# Remodelling a nanobody interface on a winged helix-turn-helix regulator

## The starting design and how it sits

The target is a winged helix-turn-helix transcriptional regulator from Nitrososphaera, a member of a fold family best known for binding DNA. The binder is a nanobody of 121 residues, and both chains are numbered sequentially from their first residue. No binding was measured: the structures and the effects described here are all output from a structure prediction model.

Target sequence: MKRDRRNFYPSLRVISKILRILLENPTITRTDLCQKAGLNYSRFLNHLDWLGQKGIIELKLDSCRVVVTLTKNGREFTMMLNQNNIR

Starting nanobody sequence: QVQLQESGGGLVQAGGSLRLSCAASRSISNVFMMNWYRQPPGMQRELVATITSDGNTNYADSVKGRFTISRDRARNTVYLQMNSLKPEDTGVYYCNAEAINRPEYYIYSYWGQGTQVTVSS

Predicted starting complex, target first:
């Protein structure tokens, strides 16, 4: 499975941090999101890829730039995490 | 160690129905999300349906109204009911479960081997 990424295990704490930033910043670039999250870029990209594969985030064109946004599914997922007090 | 096993795939005429099942070889603790993905011939794998531990379901636009994901907690099994099948639904269907490892809060992914679905016109 997972040949090339069999050792990557997303951190739920990192996931929650990224999602909180996206709730507060609906139109944010990948670079700005990484910066606000305070993550190593490689680790950030791996988490972002996981979020995309689960349909939690997507890329959108906003005012002639490409930004990371929460999907409807992503907002519901974020609410589930918040209700379970996961940080 | 833990393996997911899909079943219920096969050949079906357009307009027909199939029900896919996915069972774990043993109980998986702290599963918060179960998913179905599919990989059409020559294309990348795509998310089809999601069910979260709180019961919320979500679907790809291409399958809304035709596919239903459900879970049998007593049998620890997840299902994908596929109605009104079209040739473009052809592909390998994969079951996926995402579980939390406590206390470190890492997410562990479990995948099945896949089951072939072929929809003829």
């Amino acid at each position: 499975m997972k040949r090339d990424r069999r050792n990557f295990y997303p951190s739920l704490r990192v996931i929650s941090k990224i999602l909180r930033i996206l709730l507060e910043n609906p139109t944010i670039t990948r670079t700005d999101l990484c910066q606000k999250a305070g993550l190593n870029y490689s680790r950030f990209l791996n988490h972002l890829d996981w979020l995309g594969q689960k349909g939690i985030i997507e890329l959108k064109l906003d005012s002639c730039r490409v930004v990371v946004t929460l999907t409807k599914n992503g907002r519901e997922f974020t609410m589930m995490l918040n209700q379970n007090n996961i940080r | 160690q833990v393996q997911l096993q899909e079943s219920g795939g096969g050949l079906v005429q357009a307009g027909g129905s199939l029900r896919l099942s996915c069972a774990a070889s043993r109980s998986i603790s702290n599963v918060f999300m179960m998913n179905w993905y599919r990989q059409p011939p020559g294309m990348q794998r795509e998310l089809v349906a999601t069910i979260t531990s709180d019961g919320n379901t979500n679907y790809a636009d291409s399958v809304k109204g035709r596919f239903t994901i459900s879970r049998d907690r007593a049998r620890n099994t997840v299902y994908l009911q596929m109605n009104s099948l079209k040739p473009e639904d052809t592909g390998v269907y994969y079951c996926n479960a995402e579980a939390i490892n406590r206390p470190e809060y890492y997410i562990y992914s479990y995948w099945g081997q896949g089951t072939q679905v072929t929809v003829s016109s």

In the predicted complex, the nanobody meets two neighbouring parts of the target. CDR3 runs along the target's N-terminal segment, where the binder's Y105 and I107 form backbone-to-backbone hydrogen bonds with target L12 and P10. Around them, Y106 and Y108 lie against target Y9, and I100 against target L12. CDR1 and CDR2 cover a target helix: F32 and M33 rest on F77, T52 and D54 reach M80, and N58 hydrogen-bonds to E76. Between these regions sits target K54, which forms a salt bridge with binder E98 and hydrogen bonds with N96 and the framework residue Y37.

Each variant below is compared with the template, meaning the best design found up to that point.

## N56K

The binder carrying N56K is predicted to match the template in binding the target. Position 56 lies in CDR2, where the original asparagine only grazes target E76. The lysine makes fuller contact with that glutamate, and the neighbouring F32 and M33 pick up contacts with target W50. Lysine and glutamate carry opposite charges, so the pairing looks reasonable, but the model shows no salt bridge, which may be why the gain in contact brings no benefit. The template keeps N56.

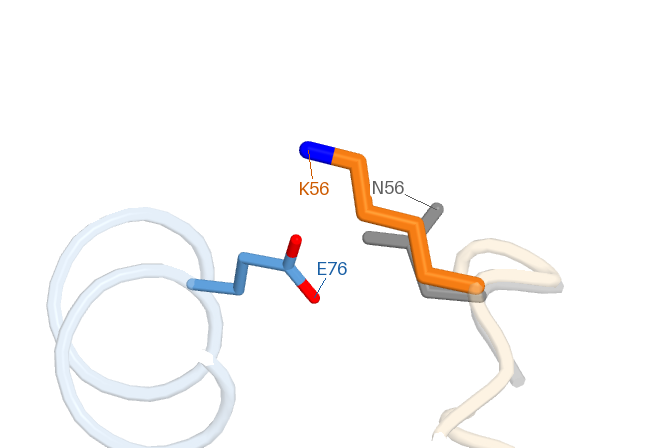
Close-up of N56K beside target E76, with the old side chain in gray, the new one in orange and the target's residues in blue. Only one of the repeated predictions is pictured each time, with dashes for its possible hydrogen bonds; the discussion ignores those that don't recur across predictions.

## T52L

T52L, compared with the template, is predicted to enhance affinity for the target. Threonine 52, in CDR2, touches only target M80. Leucine at the same place keeps that contact and adds F77 and E76, while M33 nearby gains W50 and K54. The likely reason is that a larger, fully nonpolar side chain covers more of the greasy surface offered by F77 and M80. T52L is carried forward into the template.

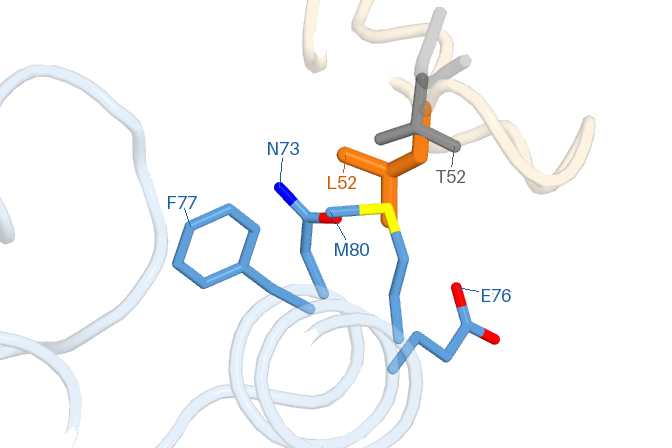
Close-up of T52L with target residues N73, E76, F77 and M80.

## N96Q

Under N96Q, binding to the target is predicted to be far worse. N96 belongs to CDR3 and hydrogen-bonds to target K54. Glutamine has the same amide group on a longer side chain, and it still makes that bond. The losses are around it: Y37 gives up its hydrogen bond to the backbone of target Q53, E98 leaves W50, and L52 leaves E76. The extra length probably disturbs a closely fitted region, so keeping the bond is not enough. N96 stays.

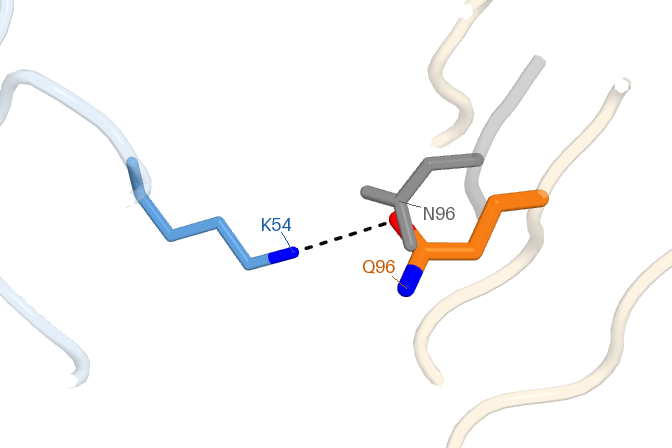
Close-up of N96Q with target K54.

## L52I

From what the model says, L52I likely diminishes binding, by a plain margin. It alters the leucine introduced by T52L. Isoleucine is just as nonpolar and has the same number of atoms, and it still rests on target F77 and M80, but it no longer reaches E76. M33 also loses W50. Since size and polarity hardly change, the different branching of the side chain is the probable cause. The template retains L52.

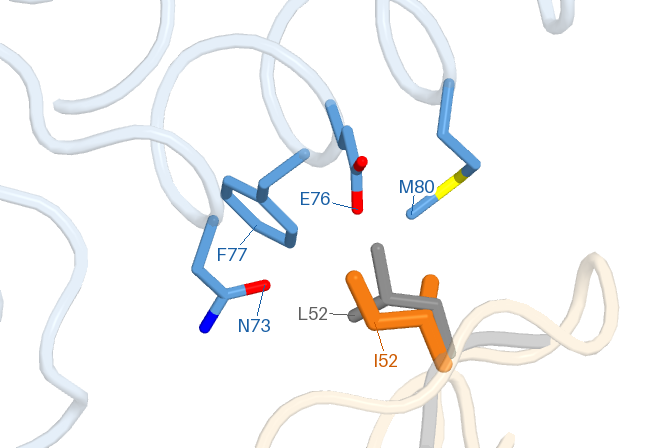
Close-up of L52I with target residues N73, E76, F77 and M80.

## N35K/N96Q/Y106N/I107P

The binder carrying N35K/N96Q/Y106N/I107P is predicted to underperform the template by a wide margin. In the template, N35 sits at the edge of K54, N96 hydrogen-bonds to that same lysine, Y106 covers target Y9 and S11, and I107 combines a backbone hydrogen bond to P10 with contacts to P10 and W50. For this variant the model finds no placement it can trust, so no new contacts can be read. N96Q is already costly by itself and may account for much of the loss; what the other three contribute cannot be separated. None is kept.

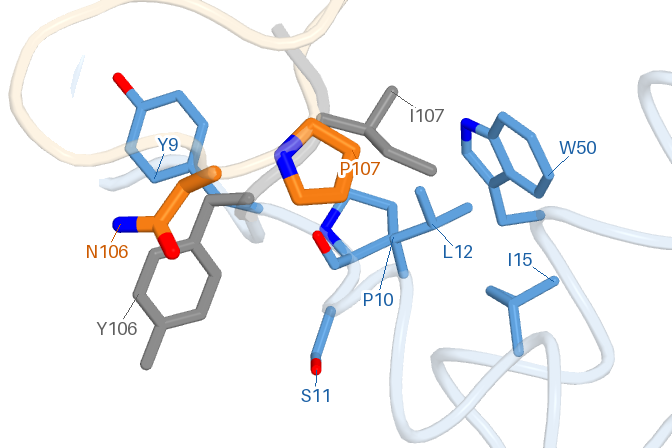
Close-up of I107P and Y106N, with the variant laid onto the earlier design's pose and target residues Y9, P10, S11, L12, I15 and W50 drawn.

## N56K on the T52L template

N56K, now placed beside L52, is predicted to preserve affinity for the target. The contacts repeat the earlier picture: asparagine skims target E76, and lysine lies more fully against it. No other contact changes. The result agrees with the one obtained before T52L was present, which suggests that this position, at the rim of CDR2, has little influence with either side chain. N56 remains in the template.

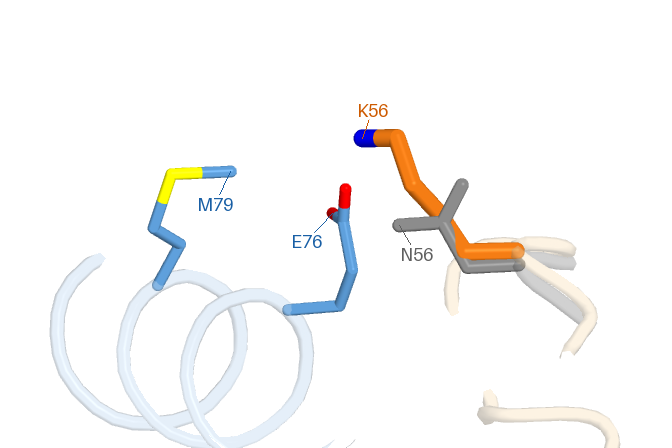
Close-up of N56K with target residues E76 and M79.

## F32L

Under F32L, binding to the target is predicted to be better. F32, in CDR1, touches target W50, F77 and M80. Leucine keeps F77 and M80 but gives up W50, and two neighbours also lose a contact, M33 with W50 and L52 with M80. The contact list therefore shrinks while the prediction improves, and the contacts do not explain why. A tentative reading is that a smaller nonpolar side chain is easier to accommodate here than a bulky aromatic ring. F32L joins T52L in the template.

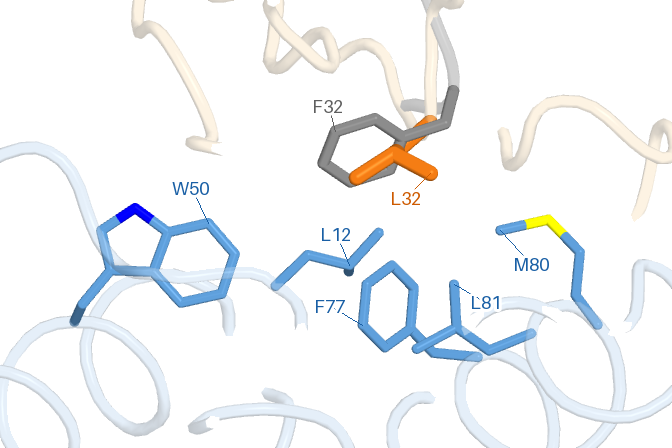
Close-up of F32L with target residues L12, W50, F77, M80 and L81.

## D54N

From what the model says, D54N likely has no effect on binding. Residue 54 is in CDR2, and aspartate and asparagine both rest against target M80. The replacement removes a negative charge while barely altering size. Since methionine is uncharged, losing that charge should matter little at this contact. Nearby, N56 loses E76 and N58 loses a hydrogen bond to target K72, yet the overall prediction does not move. D54 is retained.

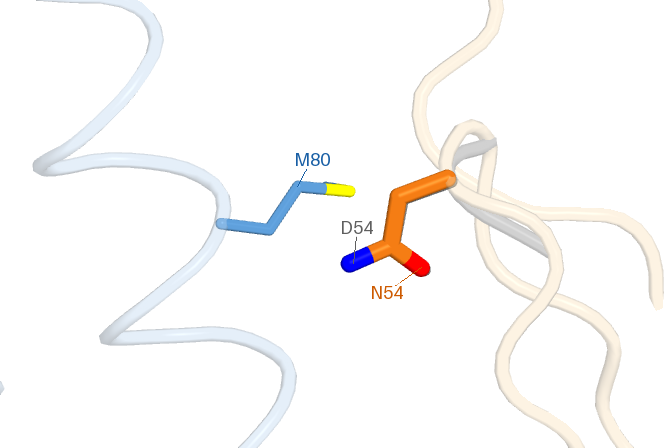
Close-up of D54N with target M80.

## S53G

The binder carrying S53G is predicted to match the template in binding the target. Serine 53, also in CDR2, sits at the margin of the interface and just brushes target M80. Glycine, which has no side chain beyond a hydrogen, does the same. M33 gains a contact with target I56, without visible benefit. The small serine side chain evidently contributes little in the model, so its removal costs little. The template keeps S53.

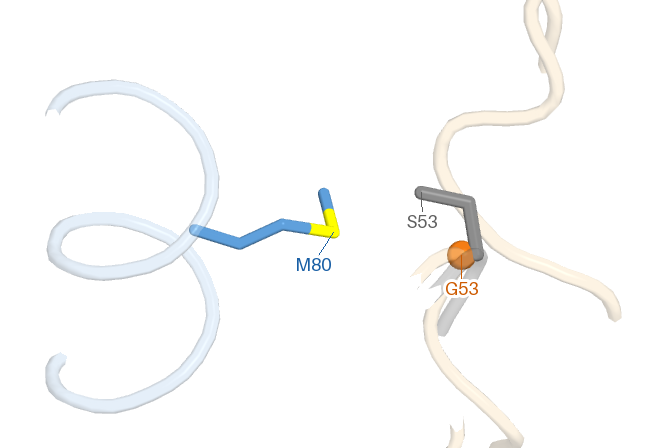
Close-up of S53G with target M80.

## M33Q

M33Q, compared with the template, is predicted to reduce affinity for the target severely. M33 is a CDR1 residue lying against target K54 and F77. Glutamine is of similar length but polar; it stays on F77 and forms a hydrogen bond to the backbone of K54. That new bond does not rescue the variant. The likely problem is polarity, as an amide group is a poor partner for the aromatic ring of F77. M33 stays.

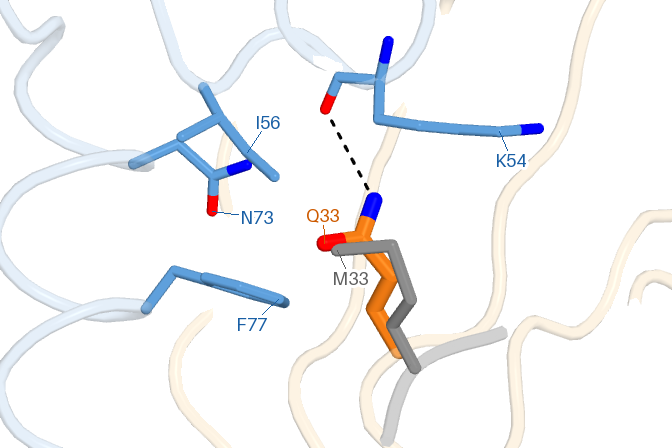
Close-up of M33Q with target residues K54, I56, N73 and F77.

## S53D/N56P/E98L/Y105L

Under S53D/N56P/E98L/Y105L, binding to the target is predicted to be far worse. In CDR2, D53 still only brushes M80, and P56 has less contact with E76 than asparagine had. In CDR3, L105 keeps the backbone hydrogen bond with target L12 and adds R13. L98 still covers W50 and K54, but it cannot form the salt bridge that E98 makes with K54. N96 also loses its hydrogen bond to that lysine, and M33 its contact there. The lost charge pairing is a plausible cause, though the four replacements are not tested separately. None is carried forward.

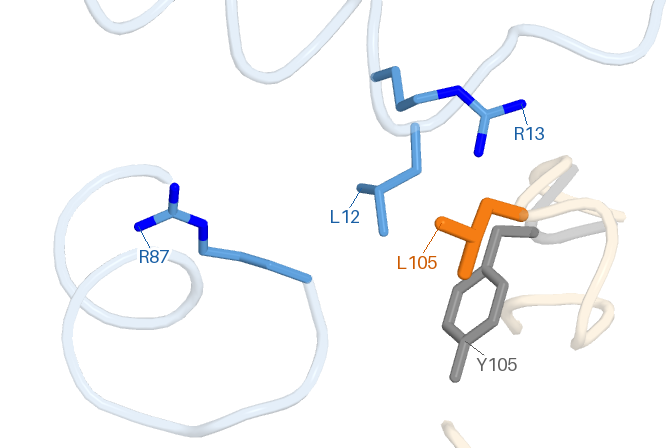
Close-up of Y105L with target residues L12, R13 and R87.

## S53G/I100L/Y106L/Y108H

From what the model says, S53G/I100L/Y106L/Y108H likely enhances binding. G53 keeps its marginal place near target M80. The other three replacements are in CDR3: L100 stays on target L12 as isoleucine did, L106 holds Y9 and S11 but leaves P10, and H108 remains on Y9. Y105 gains R13, while M33 loses F77 and I107 loses L12. S53G is neutral when made alone, so the gain probably comes from the CDR3 replacements or from the combination, and the contacts do not show which. All four enter the template beside T52L and F32L.

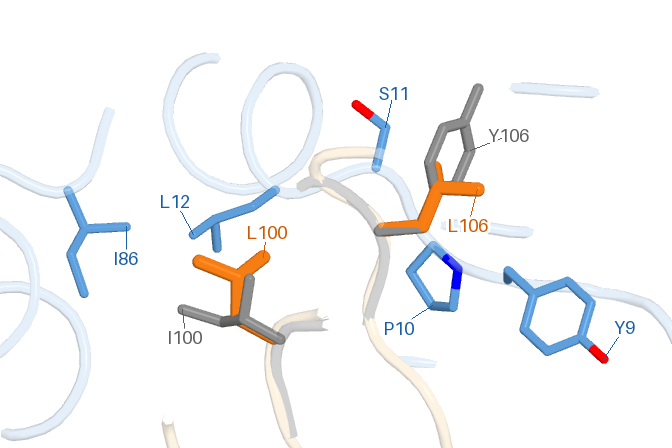
Close-up of Y106L and I100L with target residues Y9, P10, S11, L12 and I86.

## L32F/G53S/E98D/S109R

The binder carrying L32F/G53S/E98D/S109R is predicted to underperform the template by a wide margin. Two of the replacements restore original residues, F32 and S53. E98D keeps the negative charge facing target K54 but on a shorter side chain, and S109R places a large, positively charged residue at the edge of W50 and K54. The model gives no dependable placement for the complex. Repulsion between R109 and K54 may contribute, but the share of each replacement is unknown. The template is unchanged.

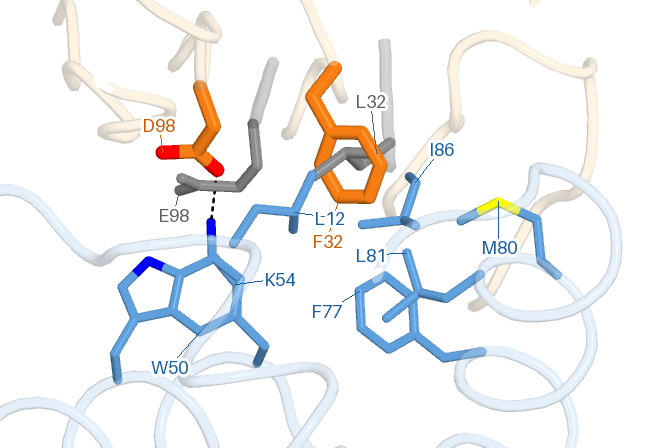
Close-up of L32F and E98D with target residues L12, W50, K54, F77, M80, L81 and I86.

## Y105L

Y105L, compared with the template, is predicted to preserve affinity for the target. In the template, Y105 is richly connected: its backbone bonds to that of target L12, its side chain bonds to the backbone of R87, and it also touches L12, R13, I86 and R87. Leucine loses everything at I86 and R87 but keeps L12 and R13, including the backbone bond. The contacts retained at L12 may be enough to hold this part of CDR3 in place. Y105 stays.

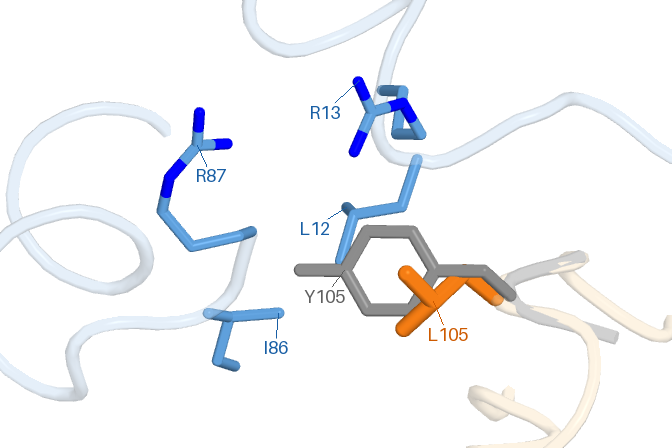
Close-up of Y105L with target residues L12, R13, I86 and R87.

## Y105K

Under Y105K, binding to the target is predicted to be unaffected. Lysine gives up the tyrosine's side-chain contacts and brings a positive charge close to target R13, which is also positive. Such a pairing is normally unfavourable, yet the prediction holds steady. The backbone hydrogen bond with L12 survives here, as it does with leucine, which suggests that the backbone matters more than the side chain at this position. Y105 is kept.

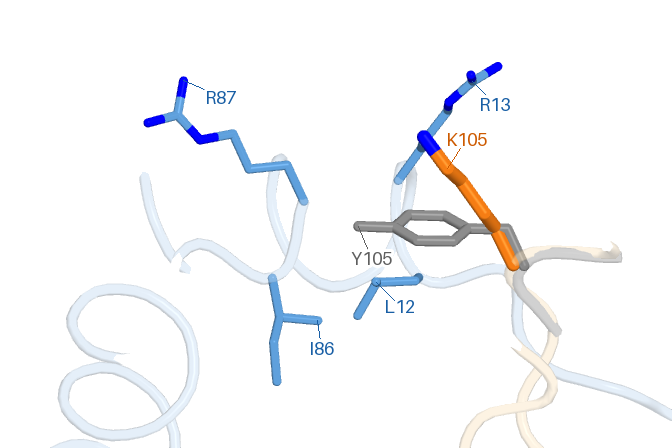
Close-up of Y105K with target residues L12, R13, I86 and R87.

## T57E/N58H/E98K/I107L

From what the model says, T57E/N58H/E98K/I107L likely diminishes binding, and by a large margin. In the template, T57 sits at the edge of target K72 and E76, N58 hydrogen-bonds to K72, N73 and E76, E98 pairs with K54, and I107 holds P10 and W50. The variant yields no placement the model trusts. E98K sets a positive charge against K54 where a negative one had been, so repulsion is a likely contributor, but the effects of the four replacements cannot be told apart. None is adopted.

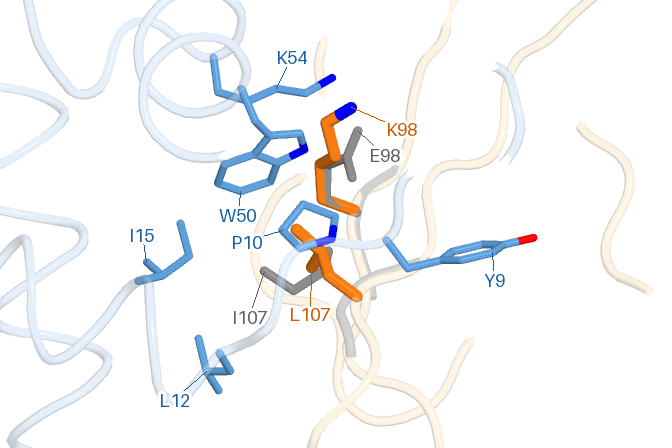
Close-up of I107L and E98K, with the variant laid onto the earlier design's pose and target residues Y9, P10, L12, I15, W50 and K54 drawn.

## The resulting design

The best design overall is the S53G/I100L/Y106L/Y108H variant, which also carries T52L and F32L. It is predicted to bind far better than the starting nanobody, and the model is confident in its interface.

Final nanobody sequence: QVQLQESGGGLVQAGGSLRLSCAASRSISNVLMMNWYRQPPGMQRELVATILGDGNTNYADSVKGRFTISRDRARNTVYLQMNSLKPEDTGVYYCNAEALNRPEYLIHSYWGQGTQVTVSS

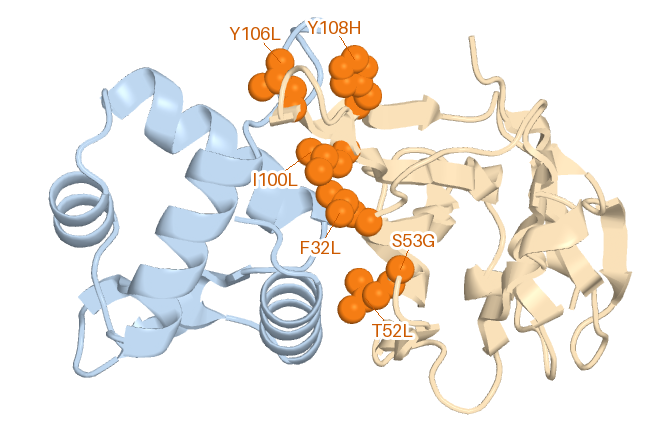
The whole final complex, with the target in pale blue, the binder in pale orange and the side chains that differ from the start as orange spheres.

## What this target wants from a binder

The predictions favor a nonpolar patch facing the target helix that carries F77 and M80. At binder position 52, leucine is preferred to both threonine and isoleucine; at 32, leucine is preferred to phenylalanine; at 33, methionine is strongly preferred to glutamine. Polar side chains are best avoided at position 33, even when they can form a hydrogen bond.

Target K54 calls for a precise polar arrangement. N96 should stay, since even the closely related glutamine is predicted to be very costly. E98 supplies a matching negative charge, and every variant that changes it does far worse, although always alongside other replacements. Placing positive charge near K54 looks unwise, with the same reservation.

Along target residues Y9 to L12, CDR3 relies on backbone hydrogen bonds as well as side chains. Position 105 tolerates tyrosine, leucine or lysine, all of which keep the backbone bond to L12. I107 is best left alone, though its replacements are never tested singly. Leucine at 100 and 106 with histidine at 108 is favored as a set, not residue by residue.

The edge of CDR2 is more forgiving: S53G, D54N and N56K, made singly, leave the prediction about where it was. Such positions offer room for other design goals, while effort toward tighter predicted binding is better spent on the nonpolar patch and CDR3.